# Reading a nanobody interface on an acyl-ACP thioesterase hotdog protein

A methionine, with its flexible, sulfur-containing side chain, lies on one strand of our target site, in the company of valines and isoleucines. The target is an acyl-ACP thioesterase N-terminal hotdog domain-containing protein from Bacteroidota, and the binder is a 123-residue nanobody.

Target sequence: MINNSFSYTLIVSESDIDTLNHVNNITYLQWVQNAAQKHWAILSNSEIDENYVWVVIRHEIDYFLPAILNDKITVSTYIGDSYGVKSERFVKIKKGDKILAKAKTIWCLLDKNTMKPVKVPSEIMAILQSEKA

Starting nanobody: EVQLVESGGRLVRTGGSLRLSCAASGFNSDTLYVGWFRQAPGKEREVVAAIYIANGITTHASFVKGRFTISRDNAKNTVYLQMNSLKPEDTAVYYCAAMTVDEETDEVTWPYWGQGTQVTVSS

Predicted starting complex, target first:
Amino acid sequence: MINNSFSYTLIVSESDIDTLNHVNNITYLQWVQNAAQKHWAILSNSEIDENYVWVVIRHEIDYFLPAILNDKITVSTYIGDSYGVKSERFVKIKKGDKILAKAKTIWCLLDKNTMKPVKVPSEIMAILQSEKA
Amino acid sequence: EVQLVESGGRLVRTGGSLRLSCAASGFNSDTLYVGWFRQAPGKEREVVAAIYIANGITTHASFVKGRFTISRDNAKNTVYLQMNSLKPEDTAVYYCAAMTVDEETDEVTWPYWGQGTQVTVSS
Repeated sequence: MINNSFSYTLIVSESDIDTLNHVNNITYLQWVQNAAQKHWAILSNSEIDENYVWVVIRHEIDYFLPAILNDKITVSTYIGDSYGVKSERFVKIKKGDKILAKAKTIWCLLDKNTMKPVKVPSEIMAILQSEKA
Repeated sequence: EVQLVESGGRLVRTGGSLRLSCAASGFNSDTLYVGWFRQAPGKEREVVAAIYIANGITTHASFVKGRFTISRDNAKNTVYLQMNSLKPEDTAVYYCAAMTVDEETDEVTWPYWGQGTQVTVSS
């Protein structure tokens, strides 16, 4: 497994569907954020989590195709460039080979003691830039 | 303008539970998170938990160790902090706050704060 990427799957349920019988935009955003959360949980550890927190400061999403009830969805994510206080993340939402949506998310690292942006420390930068061992 | 009003702070015994409420209104497109902070006497203010307004994803400080849960009722525009298994070290003034981001500079700040609600945990 390459540490800078992660994927998961889900089945679209009734709770995901709006009155137009397709997945509402809030659900796509939830899937995007869930991918990042699951991935960081694998990469991080208790020492990092005790001292730092990531917050989203920018989110761009392009919608290409709708999702409907019972679709099997694959959400794939990878970490892009990380610099200063920020890290980029890319997400693709797919049904089979069809891309339903793409997202770019900018995350800002905060120091829990000050609640201010902090330069990404070398140990976190190494995690974000890791390749398969 | 963002308005935040806390309620629910009181005296509770060690091991008890308490739910704080933050009535929140006036959010705009720059408002990203609502969070609970606390400040014990003589200590710096620290984050307890935060919730992303757009989709409800939450983060919690590690020191709560699963004892506290942030949540939001969108219909009531209210953010809650459920506190279980309370300890004397949880004694503090608890504040609700809102985070904004400057779209041009990406500067993250917490410019909006409630007045605070006192939680006191006795042995």

Nobody has measured binding here; every structure and effect we discuss comes from a computational prediction. Residues are numbered sequentially along each chain, without an antibody numbering scheme. Each variant is made from, and compared with, the parent sequence, meaning the best design so far. Mutations are always in the binder.

## 1. D106Y

Q: Asp106 in CDR3 rests against target Ile57 and Lys86, forming a salt bridge with the lysine. Is D106Y an upgrade?

A: No, it is predicted to be more of a sidegrade, so the parent sequence stays. Tyr106 hydrogen-bonds to target Arg58. Binder Leu32 moves from target Ile57 to Val55, binder Tyr52 also reaches that valine, and binder Tyr33 meets target Met115. These gains may offset the lost salt bridge.

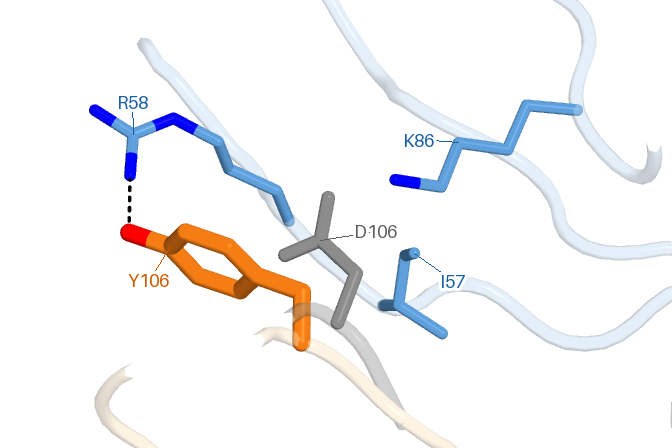
D106Y, with the old side chain in gray, the new one in orange, and target Ile57, Arg58 and Lys86 in blue. Dashes in these pictures mark polar contacts in a single prediction; some don't hold up in repeat predictions, and the text doesn't count them.

## 2. L32G

Q: Leu32 in CDR1 leans on target Ile57. Tell me if L32G compromises binding.

A: Yes, predicted binding is compromised. The model cannot place this variant reliably. Glycine removes a hydrophobic side chain and loosens the backbone, and either could be responsible.

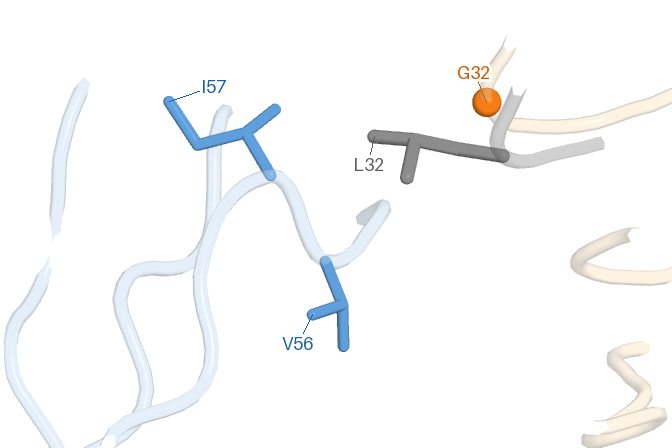
L32G beside target Val56 and Ile57.

## 3. A54G

Q: Ala54 in CDR2 only grazes target Ile26 and Leu29. Briefly: A54G and binding?

A: Essentially no predicted effect, and we keep alanine. Gly54 has no lasting contact with the target, and the missing methyl group probably contributes little.

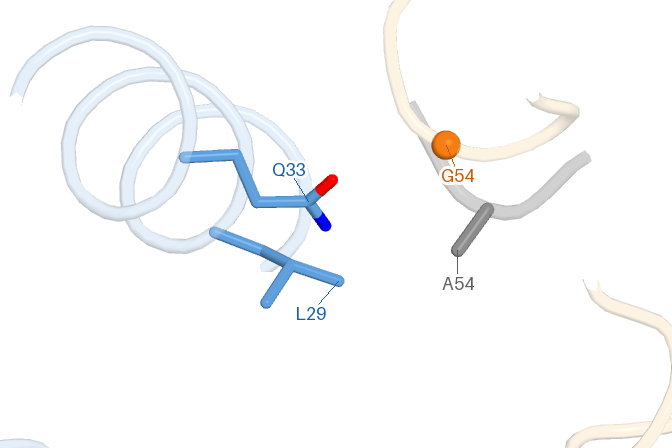
A54G with target Leu29 and Gln33.

## 4. W110F

Q: Trp110 in CDR3 lies against target Met115. Is W110F an upgrade?

A: No, a large predicted downgrade, with no dependable bound arrangement. Methionine associates well with aromatic faces, but the smaller phenyl ring apparently cannot stand in for the broad indole.

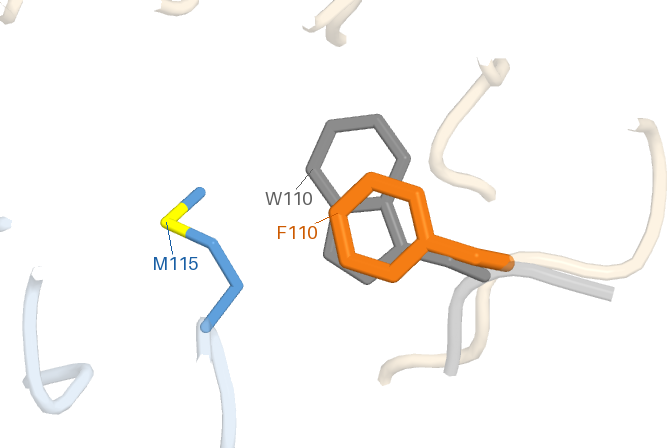
W110F and target Met115.

## 5. L32F

Q: Return to binder Leu32 and its contact with target Ile57. Does L32F compromise binding?

A: Yes, modelled binding suffers. Phe32 finds no stable partner, although binder Val108 picks up target Cys108. Since glycine also loses, leucine's intermediate size and branched shape may be what suits this position.

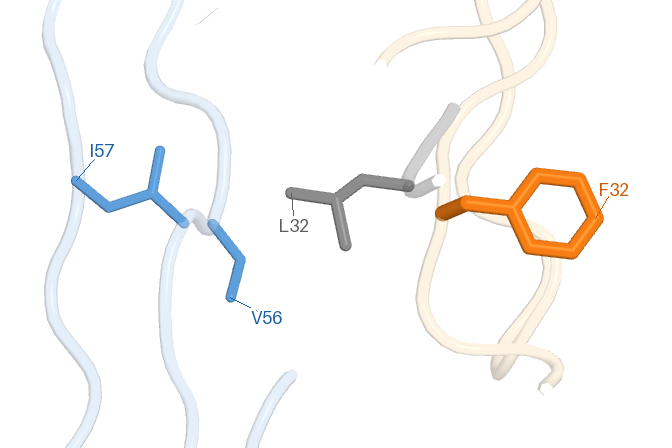
L32F beside target Val56 and Ile57.

## 6. W110M

Q: Consider binder Trp110 on target Met115 again. Briefly: W110M and binding?

A: It severely impairs predicted binding, and the nanobody's placement becomes uncertain. A flexible hydrophobic chain seems insufficient where the parent sequence offers a large, rigid ring system.

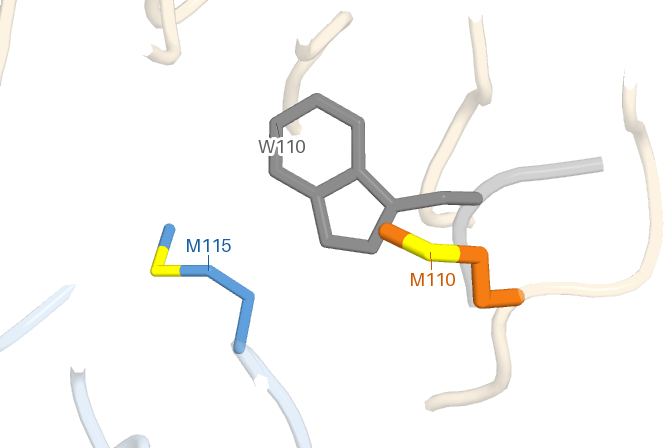
W110M and target Met115.

## 7. V108F

Q: Val108 in CDR3 touches target Ile57. Is V108F an upgrade?

A: No, the prediction is a steep downgrade. No trustworthy complex emerges, so we can only infer that the ring is too bulky for the space valine occupies.

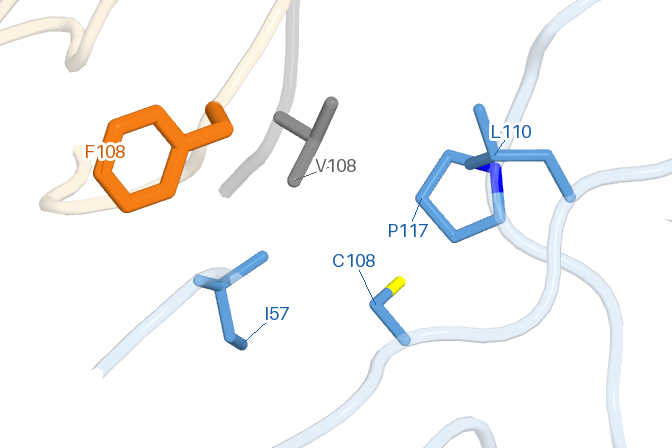
V108F laid onto the parent sequence's pose, with target Ile57, Cys108, Leu110 and Pro117.

## 8. V34A

Q: Val34 in CDR1 makes no consistent contact with the target. Tell me if V34A compromises binding.

A: It doesn't; it strengthens predicted binding, and this variant becomes the parent sequence. Ala34 has no regular target partner either, but the nanobody shifts. Binder Leu32 trades target Ile57 for Val55, and binder Tyr33 gains target Leu110 and Met115. Binder Asp106 stops pressing against target Lys86, though their salt bridge remains.

The smaller side chain may let CDR1 settle differently and present its neighbors to the hydrophobic strands. The contacts we discuss next belong to this shifted arrangement.

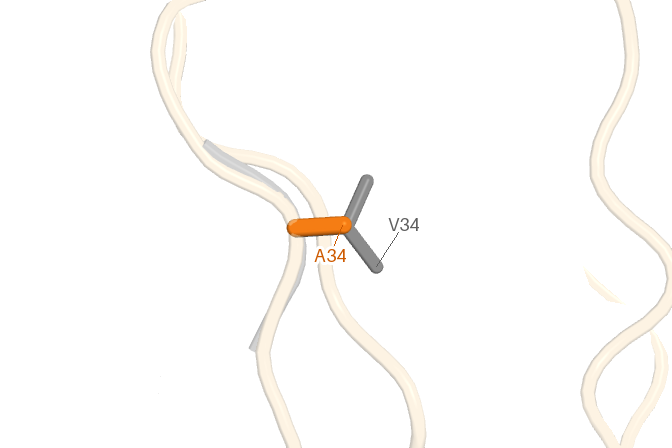
V34A, with the old binder laid onto the new pose and no target residue close enough to draw.

## 9. Y52F

Q: Tyr52 in CDR2 sits against target Val55. Is Y52F an upgrade?

A: No, a computed downgrade. Phe52 keeps target Val55 and adds Gln33, so the contacts do not explain why removing the hydroxyl hurts.

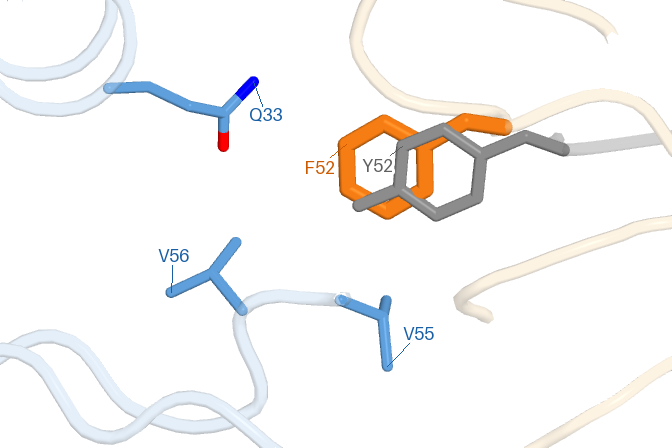
Y52F with target Gln33, Val55 and Val56.

## 10. W110V

Q: Binder Trp110 now both lies against target Met115 and hydrogen-bonds to its backbone. Does W110V compromise binding?

A: Yes, predicted binding is badly compromised, and the model settles on no clear docking. Valine, like phenylalanine and methionine, lacks both the indole's breadth and its NH donor. Either feature could matter, and these mutations do not separate them.

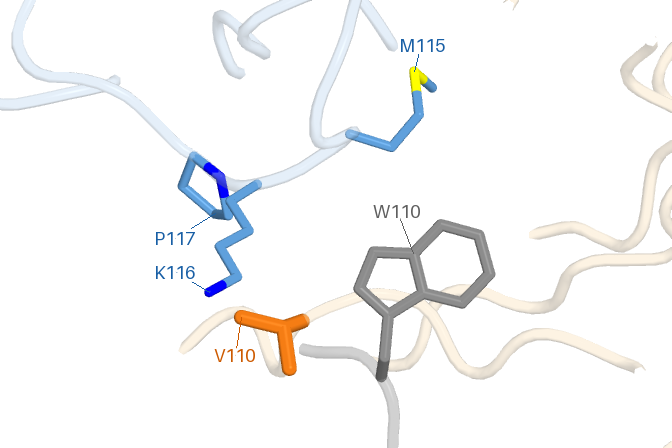
W110V with target Met115, Lys116 and Pro117.

## 11. D106L

Q: Binder Asp106 now touches target Ile57 and forms salt bridges with target Arg58 and Lys86. Briefly: D106L and binding?

A: It improves predicted binding, and D106L joins V34A in the parent sequence. Leu106 gives up the salt bridges and lies against target Arg58.

Arginine has a hydrocarbon stretch below its charged tip, which may suit leucine. Exposed salt bridges, meanwhile, often yield little because water competes for both charges. That reading also fits the neutral D106Y result, although tyrosine appears there in a different parent sequence.

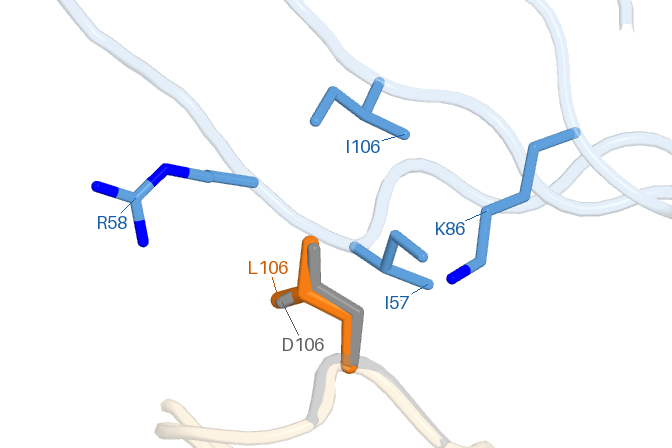
D106L with target Ile57, Arg58, Lys86 and Ile106.

## 12. Y33V

Q: Tyr33 in CDR1 spans target Val55, Leu110 and Met115. Is Y33V an upgrade?

A: No, a major downgrade in the model. Val33 merely brushes target Val55, and binder Ala50 loses target Met115. Binder Val47 gains target Asn113 and binder Val108 gains target Ile57, without making up the difference. Valine is probably too short to cover the patch.

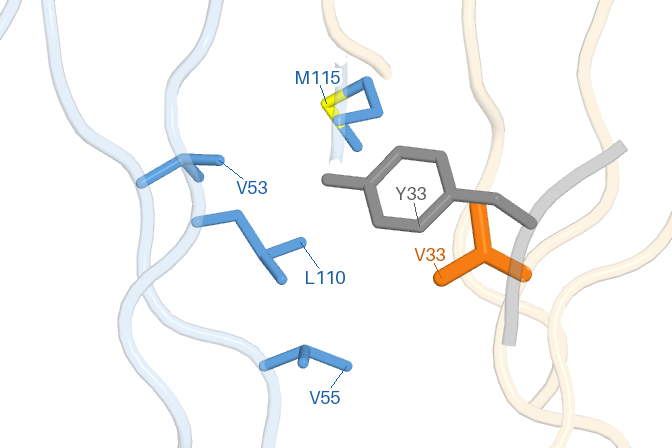
Y33V with target Val53, Val55, Leu110 and Met115.

## 13. T59W

Q: Thr59 in CDR2 now contacts target Met115. Tell me if T59W compromises binding.

A: Yes, computed binding is heavily compromised. Trp59 keeps target Met115, touches target Lys112 and hydrogen-bonds to that lysine's backbone, but binder Met99 loses its own contact with Met115. The bulky ring may disturb the fit around the methionine at a cost greater than its gains.

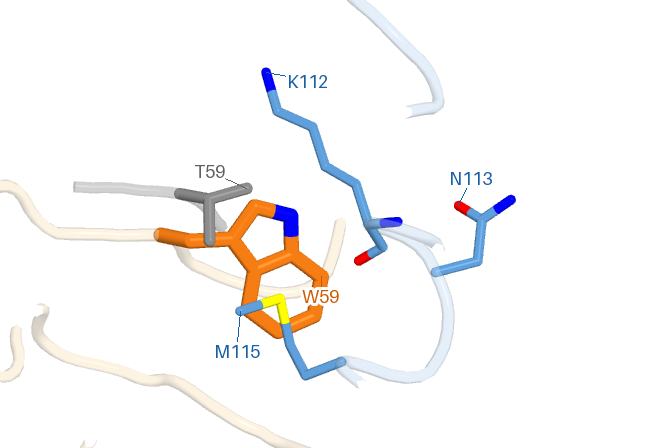
T59W with target Lys112, Asn113 and Met115.

## 14. V108L

Q: Binder Val108 now nestles against target Cys108 and Pro117. Briefly: V108L and binding?

A: It sharply impairs predicted binding, leaving no well-defined complex. Leucine adds just one carbon and moves the branch point outward. Together with V108F, this suggests a tight space that suits a compact side chain.

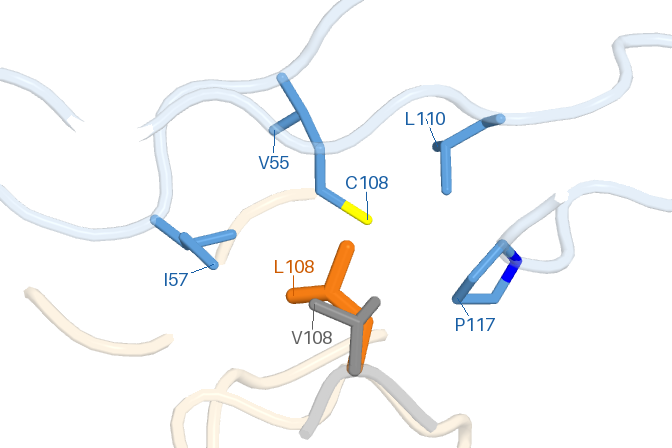
V108L with target Val55, Ile57, Cys108, Leu110 and Pro117.

## 15. Y33T

Q: Back to binder Tyr33, across target Val55, Leu110 and Met115. Is Y33T an upgrade?

A: No, it is expected to be a severe downgrade, and its bound position is unresolved. Threonine offers a hydroxyl but is about the size of valine, so both mutations point to a need for the ring's reach and surface.

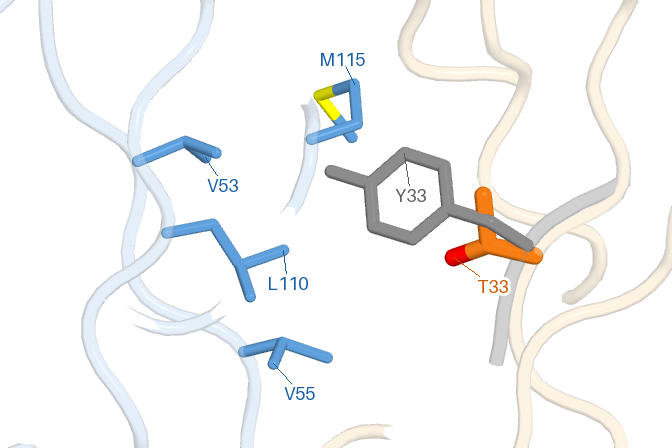
Y33T laid onto the parent sequence's pose, with target Val53, Val55, Leu110 and Met115.

## 16. T59S

Q: Take binder Thr59 on target Met115 again. Does T59S compromise binding?

A: No, predicted binding is intact, though without a clear gain we keep threonine. Ser59 only skims target Lys112 and Met115. This position seems to tolerate losing a methyl group far better than gaining a large ring.

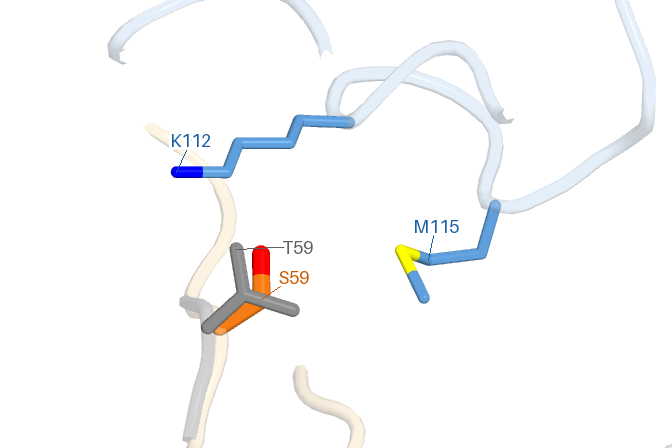
T59S with target Lys112 and Met115.

## 17. Y52N

Q: Binder Tyr52 still rests on target Val55. Briefly: Y52N and binding?

A: It improves modelled binding, and we carry it forward. Asn52 makes only glancing contact with target Val55, while binder Thr59 gains target Lys112. A smaller residue may let CDR2 settle closer. Since phenylalanine loses here, polarity may also matter more than a ring does.

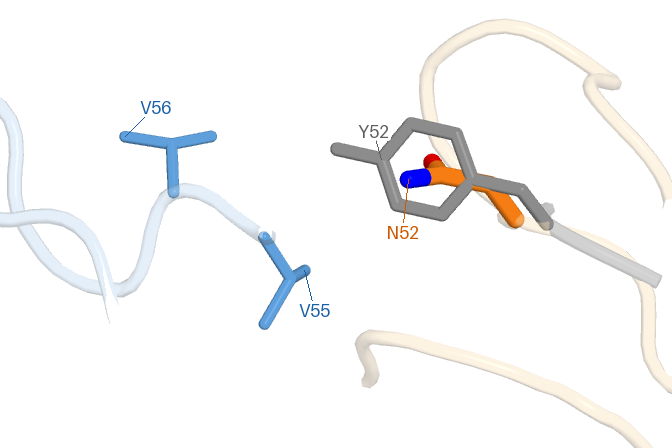
Y52N beside target Val55 and Val56.

## What this target wants from a binder

The best design overall is V34A+Y52N+D106L. It is predicted to bind far better than the starting nanobody, with a confidently modelled interface.

Final nanobody: EVQLVESGGRLVRTGGSLRLSCAASGFNSDTLYAGWFRQAPGKEREVVAAINIANGITTHASFVKGRFTISRDNAKNTVYLQMNSLKPEDTAVYYCAAMTVDEETLEVTWPYWGQGTQVTVSS

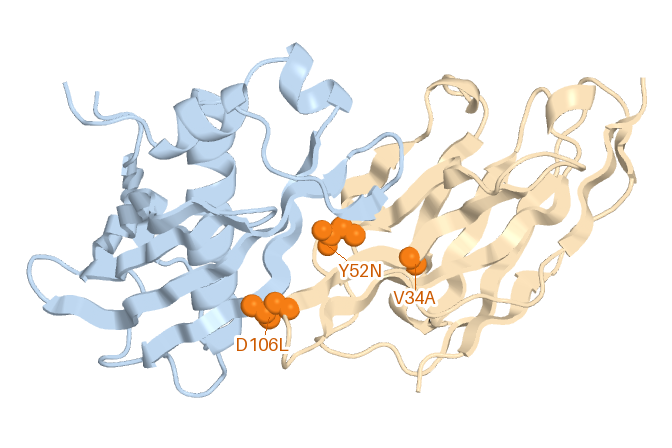
The final complex, with the target in pale blue, the binder in pale orange, and the side chains of V34A+Y52N+D106L as orange spheres.

The predictions favor a close hydrophobic fit around target Met115, which binder Tyr33, Val47, Ala50, Thr59, Met99 and Trp110 surround. They favor tryptophan at binder position 110, for its broad face and its hydrogen bond to the target backbone, and tyrosine at 33, reaching across target Val55, Leu110 and Met115. Compact valine suits position 108, against target Cys108 and Pro117, and leucine fares best of the residues tried at 32.

Elsewhere in the binder, they favor alanine at 34, small and polar asparagine at 52, threonine or serine at 59, and leucine at 106 against target Arg58. They argue against shrinking the aromatics at 33 and 110, enlarging 108, or putting a bulky ring at 59. They also caution against judging a mutation by its own contacts alone: on this surface, a variant can add a hydrogen bond and lose, or surrender salt bridges and win.